# Antibody recognition of the strand surface of an MpsC domain

The target is a bacterial MpsC domain-containing protein of the Na+-translocating membrane potential-generating system: MINEIKKNGKIIDELVTFFLKKKYHQLKMDLNYSQEKTIITIFLGKLTDREFDLIKECFSQKRDRAMEEYGWVLMGESEVSAELNLVGMCVDEFRMERIEEDFVMIELTRYH

The starting binder is an antibody Fv with heavy and light variable domains: VH: DVQLKQSGPGLVQPSQSLSITCTVSGFPLDKHHIHWVRQSPGKGLEWLGVIWTGGSTNYNAAFISRLTISKDNSKSQVFFKMNSLQANDTGIYYCGRSYSFGLILYWGQGTSVTVSS VL: DIQMTQTTSSLSASLGDRVTISCRASQDINIHLNWYQQKPDGTVKLLIYYTSNLKSGVPSRFSGSGSGTDYSLTISNLEQEDIATYFCQQSRELPATFGGGTKLEIK

This is the structural model for those sequences.
Amino acid sequence: MINEIKKNGKIIDELVTFFLKKKYHQLKMDLNYSQEKTIITIFLGKLTDREFDLIKECFSQKRDRAMEEYGWVLMGESEVSAELNLVGMCVDEFRMERIEEDFVMIELTRYH
Amino acid sequence: DVQLKQSGPGLVQPSQSLSITCTVSGFPLDKHHIHWVRQSPGKGLEWLGVIWTGGSTNYNAAFISRLTISKDNSKSQVFFKMNSLQANDTGIYYCGRSYSFGLILYWGQGTSVTVSS
Amino acid sequence: DIQMTQTTSSLSASLGDRVTISCRASQDINIHLNWYQQKPDGTVKLLIYYTSNLKSGVPSRFSGSGSGTDYSLTISNLEQEDIATYFCQQSRELPATFGGGTKLEIK
């Protein structure tokens, strides 16, 4: 439980840093935390098709618990694509949907 | 300018089939999912099924034995067919555009269906 | 299947009132909750998606909130055009299920 809270803090830091550095200034996030899992939902404005696909690629990775341990150490480094990939190594499932022209939803699920 | 136009109201005899055509405009049918929902006095709004962008379908288990959804992307038309209608199938049938598992952004006008006794 | 419950089937209110419509899911749907408006002529439109996001063109007097299993729709400063039936819907999983609806009437 306690370690999962700190891990979620690192993930949120990485996500906020990544999206704000990419100048996505309208960022809404929702975090649902329970004993068994964490669900992070991110709402973004307009994305180009390229931006959408790059973000989707980062979260399409299969979680590897061994590689994840390296990810916790590295989170906070300032490589833009690498930072989102670090989050991608720590999640089990994702959904990513474009709603209306200027709304994108990303949902990340992490089982503890 | 998104529109989903449905075929007109239907009177259906018991045990007969219902066919509805949903003609879409303002978006390409190969890029959006089309869901079907009905409203009946006994069960309110019920999700019936979806045809995905690639043409595959998912149906509500309660209707899978008698429901077929198909489409023709070149004509911008989605076809809904339900067999063996009974009185409790009376209601309003809607098609709707979605990118998701049932979030319907735009609705057709509805097709009123009466199954007379 | 996830069951959606709107315990209030009918509401009467006066113009200018603030009304709140409740919706409960049978299990956690993690903000995958949408609100639709059905006018008396049968026309249906989306008002709010993912709990609190206003569909483009919908007046700001509509707002949504909630989490987990409990959600609500609020209409502030009620207007004549708001006379309709309001349905919640979960879109977390198929089959996408709807609440029974809440019919809003003017006193």

The site lies on the target's β-strands, where hydrophobic Ile39, Phe43, Ile99, Phe103 and Met105 sit among charged residues such as Arg95, Glu97, Glu100 and Glu107. The antibody meets it with CDR-H3, all three light-chain CDRs and light framework residue Tyr49. Each chain is numbered sequentially, and binder residues are marked heavy or light.

Structures and outcomes are computed rather than measured, with each edit's effect deduced from how a structure prediction model scores the interface. Each design is compared with the template, the best sequence up to that point.

## 1. Heavy 105, light 31 and light 92

Changing heavy leucine 105 to phenylalanine, light isoleucine 31 to leucine and light arginine 92 to serine gives a design that ranks lower. In the template, heavy Leu105 rests on target Ile99 and Glu100, light Ile31 on Asp30, Thr41 and Phe43, and light Arg92 forms a salt bridge with Glu107. The variant cannot be placed reliably, so altered packing and lost charge cannot be told apart.

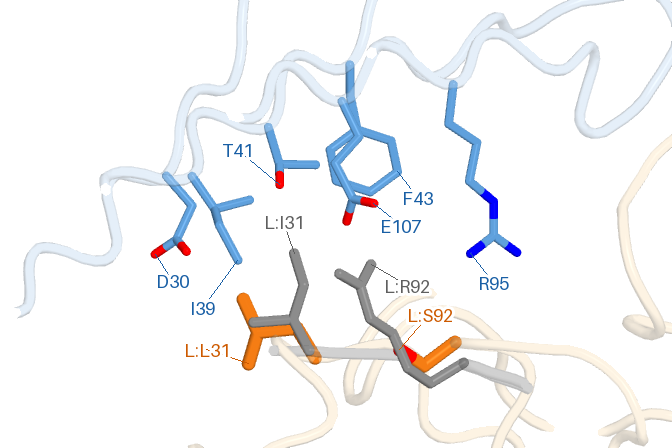
Light arginine 92 to serine and isoleucine 31 to leucine near target Thr41, Phe43 and Glu107, with old side chains gray, new ones orange and target residues blue. These views use one predicted model apiece and draw its polar contacts as dashes; only those that persist from model to model count as bonds in the text.

## 2. Light 31 and 50

With light isoleucine 31 to glutamine and light tyrosine 50 to glutamate, the design ranks far lower. No dependable pose emerges. Light Tyr50, in CDR-L2, covers target Phe43, Ile99 and Met105 and hydrogen-bonds to Glu97. Glutamate would bring a negative charge to this oily patch, beside another acid, while glutamine makes the neighboring contact polar. Either could contribute.

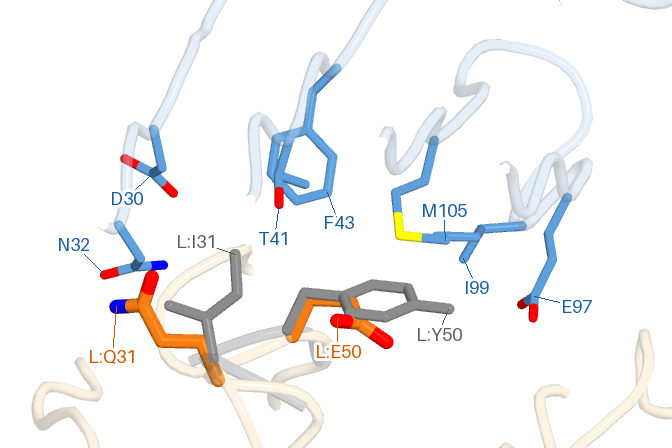
Light tyrosine 50 to glutamate and isoleucine 31 to glutamine, with target Thr41, Phe43, Glu97 and Ile99.

## 3. Light 52

Light serine 52 to glutamine leaves the rank essentially unchanged. The serine only grazes target Lys28, and the longer glutamine finds no lasting partner. This CDR-L2 position appears peripheral, and the template keeps serine.

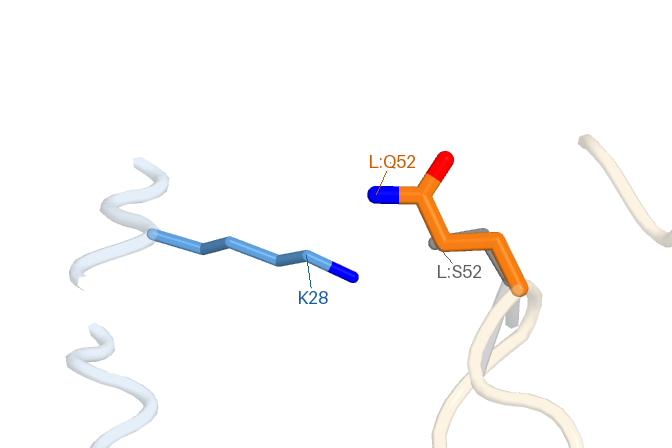
Light serine 52 to glutamine beside target Lys28.

## 4. Heavy 103, light 30 and light 31

This design combines heavy leucine 103 to tyrosine, light asparagine 30 to threonine and light isoleucine 31 to asparagine, and is inferior by the score. Heavy Leu103 normally touches target Ile99, while light Asn30 lies on Ile39 and hydrogen-bonds to Asn32 and Glu107. Threonine has less reach, and asparagine at light 31 offers Phe43 less nonpolar surface, but the uncertain pose leaves the cause open.

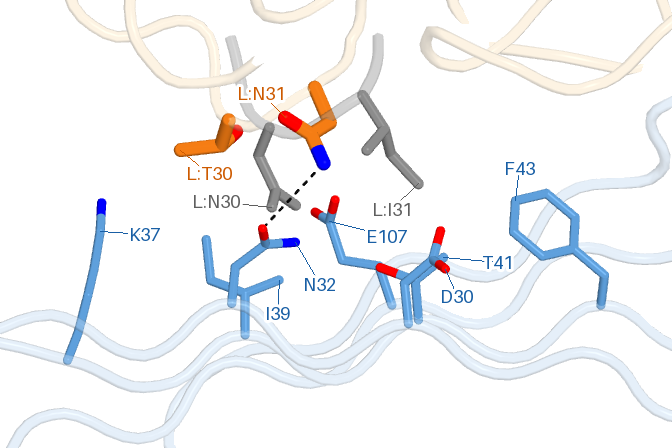
Light asparagine 30 to threonine and isoleucine 31 to asparagine, with target Asn32, Ile39, Phe43 and Glu107.

## 5. Heavy 101

After heavy phenylalanine 101 to leucine, the design ranks about level with the template, which stays as it is. Both side chains lie against target Arg95, so this CDR-H3 contact does not seem to need an aromatic ring.

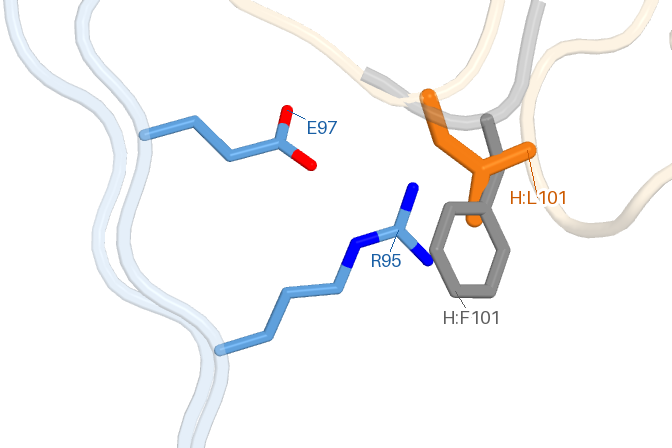
Heavy phenylalanine 101 to leucine near target Arg95 and Glu97.

## 6. Light 30 and 31

Light asparagine 30 to arginine, paired with light isoleucine 31 to valine, lowers the rank. The model finds no convincing placement. Arginine replaces the compact amide that bonds to target Asn32 and Glu107 with a long cation, and valine trims the side chain resting on Thr41 and Phe43. Their effects are not separable here.

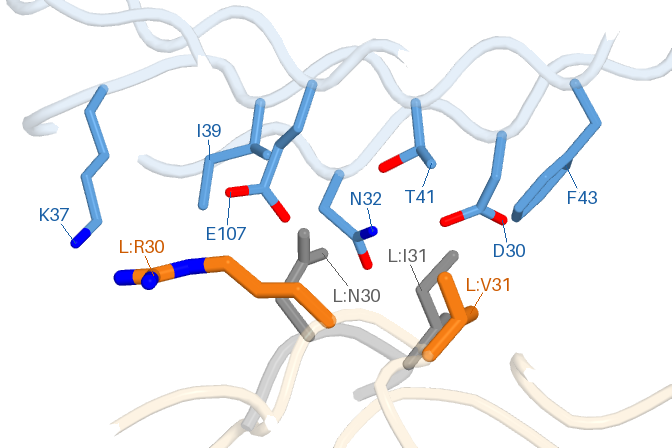
Light asparagine 30 to arginine and isoleucine 31 to valine, with target Asn32, Lys37, Thr41 and Phe43.

## 7. Light 50

On its own, light tyrosine 50 to serine ranks lower. Serine keeps a hydroxyl but is probably too short to replace the ring's contacts with target Phe43, Ile99 and Met105 or its bond to Glu97. The pose becomes uncertain, suggesting that tyrosine helps seat this template.

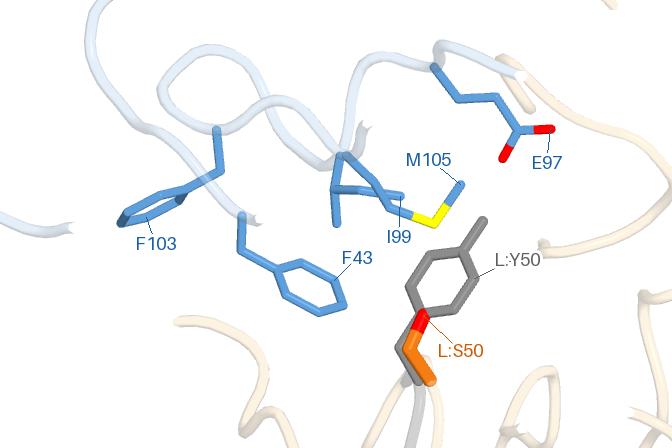
Light tyrosine 50 to serine, facing target Phe43, Glu97, Ile99 and Met105.

## 8. Light 32 and 53

The edits light histidine 32 to arginine and light asparagine 53 to tyrosine make the design far inferior by the score. Light His32 hydrogen-bonds to target Glu107, and light Asn53 bonds to Lys28 while touching Phe103. Both replacements are larger and may not fit these polar contacts, though no trustworthy structure shows which matters.

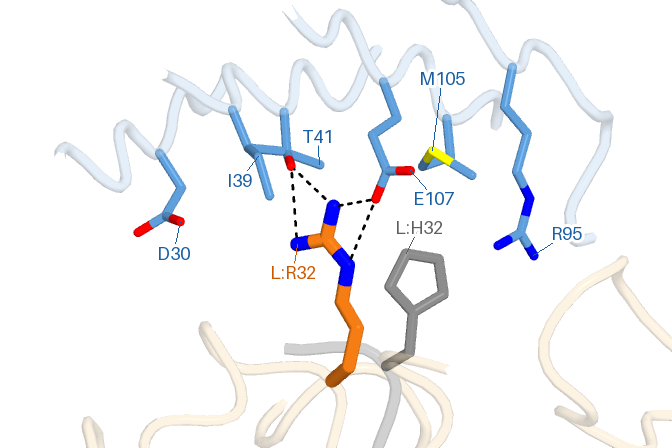
Light histidine 32 to arginine near target Ile39, Met105 and Glu107.

## 9. Heavy 100, light 31 and light 92

Heavy serine 100 to tyrosine, light isoleucine 31 to proline and light arginine 92 to glutamate together rank far lower. The geometry of the complex is unresolved. Tyrosine adds bulk where serine merely brushes target Glu97, proline constrains the CDR-L1 backbone, and glutamate would turn attraction to target Glu107 into repulsion. Any of these could be costly.

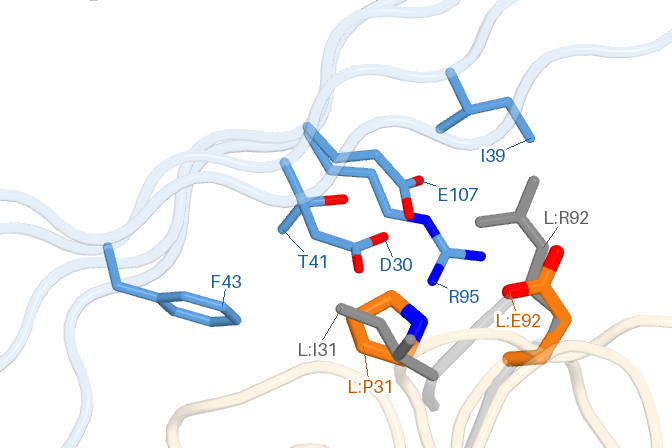
Light isoleucine 31 to proline and arginine 92 to glutamate, overlaid on the template's pose with target Phe43, Arg95 and Glu107.

## 10. Light 92

The rank hardly moves with light arginine 92 to tyrosine. The salt bridge to target Glu107 and a backbone hydrogen bond to Arg95 disappear, leaving only glancing contact with Lys37 and Arg95. The arginine also sits near the like charge of Arg95, so relief of repulsion may offset the loss. The template retains arginine in this CDR-L3 position.

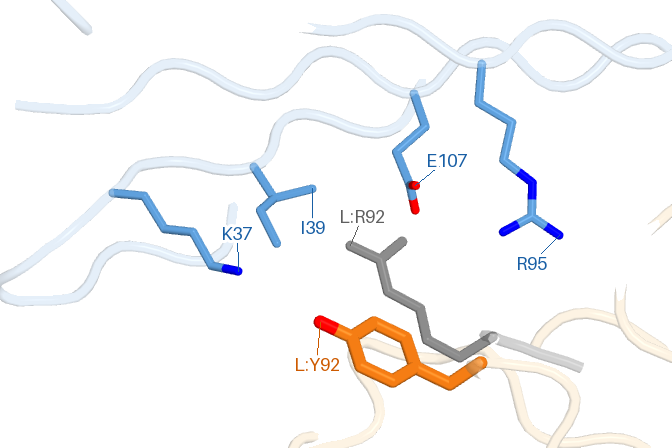
Light arginine 92 to tyrosine among target Lys37, Arg95 and Glu107.

## 11. Heavy 99, light 50 and light 56

A design carrying heavy tyrosine 99 to glutamine, light tyrosine 50 to asparagine and light serine 56 to histidine roughly ties with the template and is not carried forward.

Light Asn50 retains only the contact with target Phe43. Light His56 bonds to target Glu100 through the backbone, and light Tyr49 loses its bond to that residue. Meanwhile, heavy Gln99 trades packing on target Arg98 for a hydrogen bond to its backbone and contact with Glu97 and Ile99, and heavy Ser100 gains a backbone bond to Glu97. These CDR-H3 gains may compensate for the smaller residue at light 50.

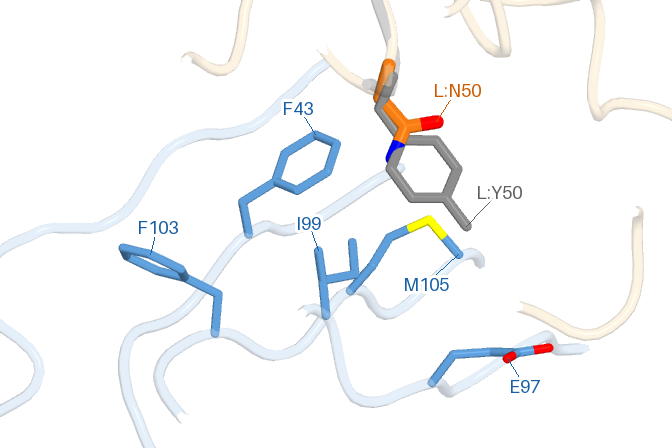
Light tyrosine 50 to asparagine, with target Phe43, Glu97, Ile99 and Met105.

## 12. Heavy 99 and 100

With heavy tyrosine 99 to lysine and heavy serine 100 to arginine, the design ranks higher and becomes the template. Like glutamine before it, heavy Lys99 lies along target Glu97 and Ile99 and hydrogen-bonds to the Arg98 backbone. Heavy Arg100 makes a backbone bond to Glu97, although light Tyr50 loses its own bond there. Neither new cation forms a salt bridge, so the pair may help by fitting CDR-H3 more closely to the strand.

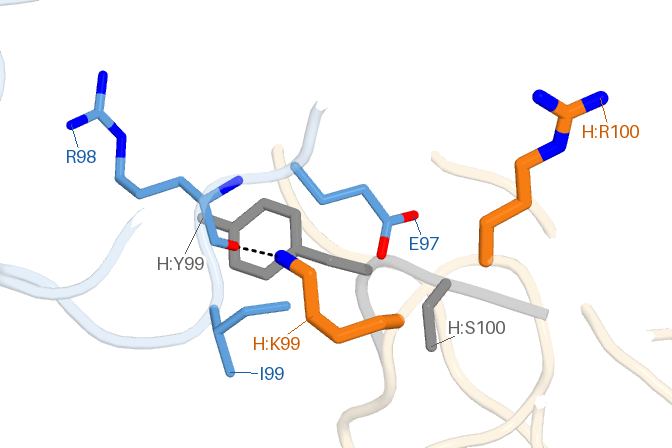
Heavy tyrosine 99 to lysine and serine 100 to arginine along target Glu97, Arg98 and Ile99.

## 13. Heavy 99, light 30 and light 49

Heavy lysine 99 to arginine, light asparagine 30 to leucine and light tyrosine 49 to glutamate drop the design far down the ranking. It has no credible pose. Light Tyr49 spans target Ile99, Glu100 and Phe103, where glutamate would plausibly lose packing and repel Glu100. However, leucine also removes the light 30 amide, and arginine may disturb the fit at heavy 99.

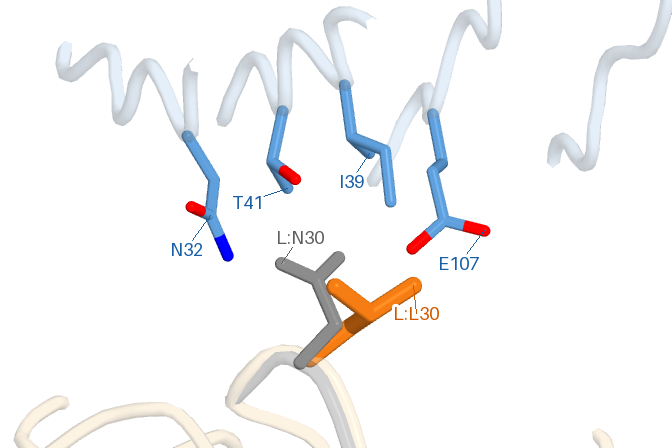
Light asparagine 30 to leucine, superposed on the template's pose with target Asn32, Ile39 and Glu107.

## 14. Heavy 100, light 54 and light 56

The combination of heavy arginine 100 to valine, light leucine 54 to isoleucine and light serine 56 to alanine is inferior by the score. Heavy Val100 contacts target Glu97 and Ile99 but lacks the backbone bond. Heavy Lys99 loses its bond to target Arg98, and both it and heavy Leu103 leave Ile99. Light 54 gives up a marginal touch on target Glu100, and light 56 its hydrogen bonds there. The cost may be shared between the two loops.

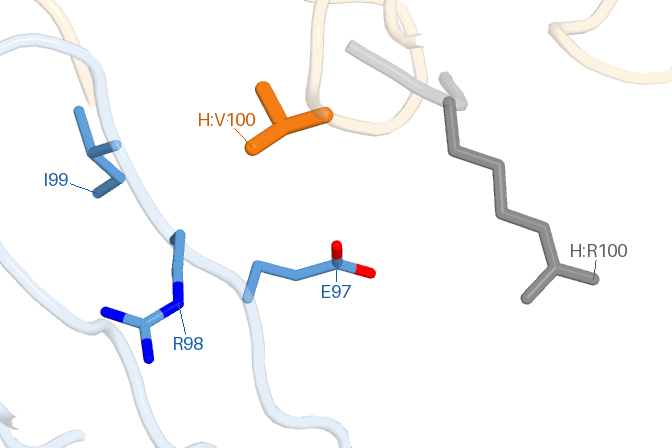
Heavy arginine 100 to valine near target Glu97, Arg98 and Ile99, with the template laid onto the new pose.

## 15. Heavy 100

Heavy arginine 100 to aspartate is superior by the score, and the template adopts it. Aspartate preserves the backbone bond to target Glu97 and adds a salt bridge with Arg95, the likeliest source of the gain.

Other contacts shift as well. Light Asp28 now bonds to target Asn32, and light Tyr50 reaches Phe103. Heavy Leu103 leaves target Ile99, light Asn30 loses its bond to Glu107, and light Arg92 loses its backbone bond to Arg95.

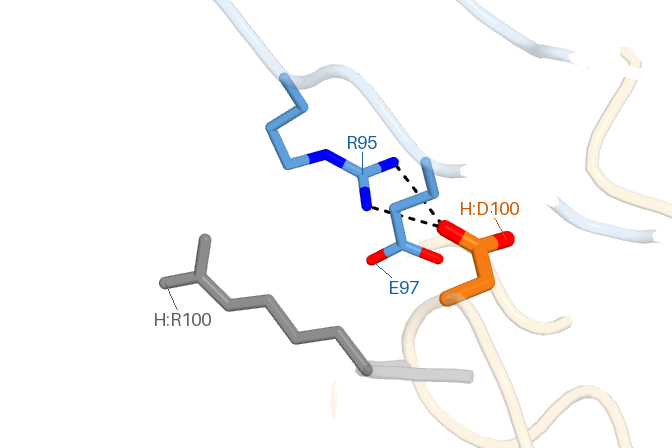
Heavy arginine 100 to aspartate near target Arg95 and Glu97, with the previous binder laid onto the new pose.

## 16. Light 30

Made alone, light asparagine 30 to arginine ranks far lower. Arginine still lies on target Asn32 and Ile39 but makes no hydrogen bond to Asn32. Across the interface, heavy Asp100 loses its salt bridge to target Arg95, and heavy Lys99 its hold on Arg98 and Ile99. A long cation in the vicinity of target Lys37 may shift the whole antibody, though the local contacts do not establish this.

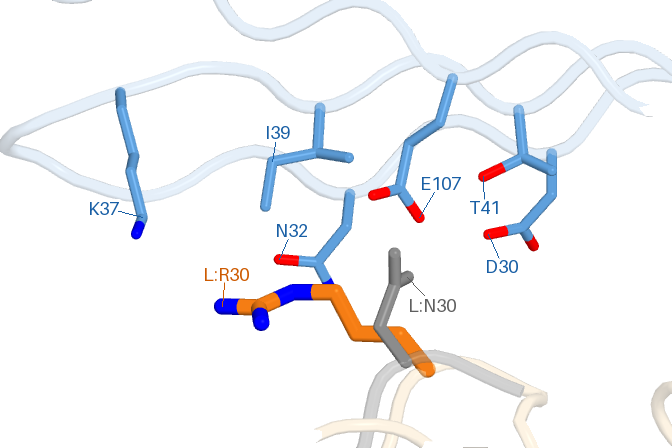
Light asparagine 30 to arginine, with target Asn32, Lys37 and Ile39.

## 17. Heavy 101, light 30 and light 49

Heavy phenylalanine 101 to lysine, light asparagine 30 to tyrosine and light tyrosine 49 to methionine rank higher together, and all three enter the template.

Light Tyr30 rests on target Asn32 and Ile39 without the old hydrogen bond. Light Met49 maintains packing on target Ile99, Glu100 and Phe103, also without a bond. Heavy Lys101 stays against target Arg95 despite their like charges. Heavy Lys99 loses its Arg98 bond and Ile99 contact, and heavy Asp100 its backbone bond to Glu97, but the salt bridge with Arg95 survives. The contacts do not explain the gain, and no single edit can be credited.

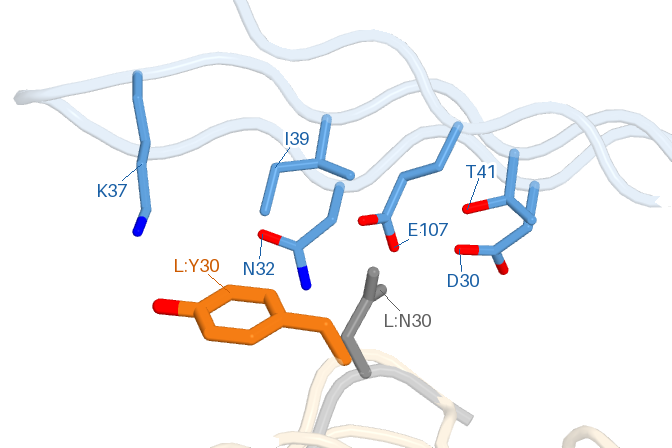
Light asparagine 30 to tyrosine, with target Asn32, Lys37 and Ile39.

## What the target asks of a binder

Design 17 is the best overall: VH: DVQLKQSGPGLVQPSQSLSITCTVSGFPLDKHHIHWVRQSPGKGLEWLGVIWTGGSTNYNAAFISRLTISKDNSKSQVFFKMNSLQANDTGIYYCGRSKDKGLILYWGQGTSVTVSS VL: DIQMTQTTSSLSASLGDRVTISCRASQDIYIHLNWYQQKPDGTVKLLIMYTSNLKSGVPSRFSGSGSGTDYSLTISNLEQEDIATYFCQQSRELPATFGGGTKLEIK

It carries heavy Lys99, Asp100 and Lys101 with light Tyr30 and Met49. It ranks far higher than the starting antibody, and its interface is predicted with confidence.

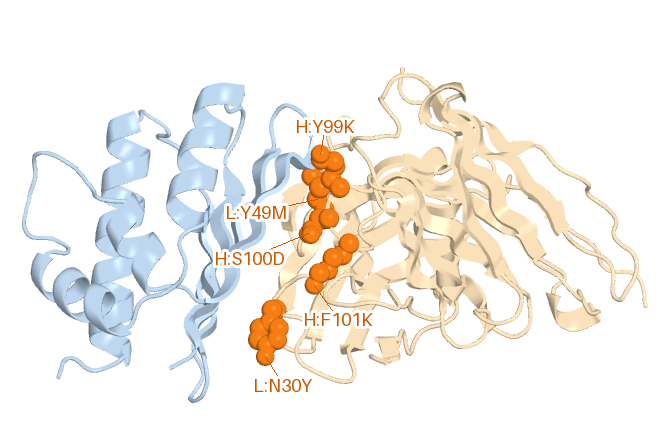
The final complex, with the target pale blue, the binder pale orange and side chains that differ from the start as orange spheres.

The predictions favor nonpolar cover for the target's hydrophobic center. Light Tyr50 spans target Phe43, Ile99, Phe103 and Met105, supported by light Ile31 on Thr41 and Phe43, light Met49 on Ile99 and Phe103, and heavy Leu105 on Ile99. Every design that replaces light Ile31 ranks lower, although each also carries other edits.

Around this center, they favor complementary polar groups, most clearly an acid at heavy 100 facing target Arg95. The final model also pairs target Glu107 with light His32 and Arg92, Glu100 with light Lys55 and Ser56, and Lys28 with light Asn53. Light 30 accommodates a neutral amide or aromatic ring over target Ile39, while light 52, light 92 and heavy 101 tolerate some variation.

The clearest edits to avoid are arginine at light 30 and serine at light 50, each unfavorable alone. Glutamate at light 49, 50 or 92, close to the target's own acids, is also suspect, though that evidence comes only from combined edits.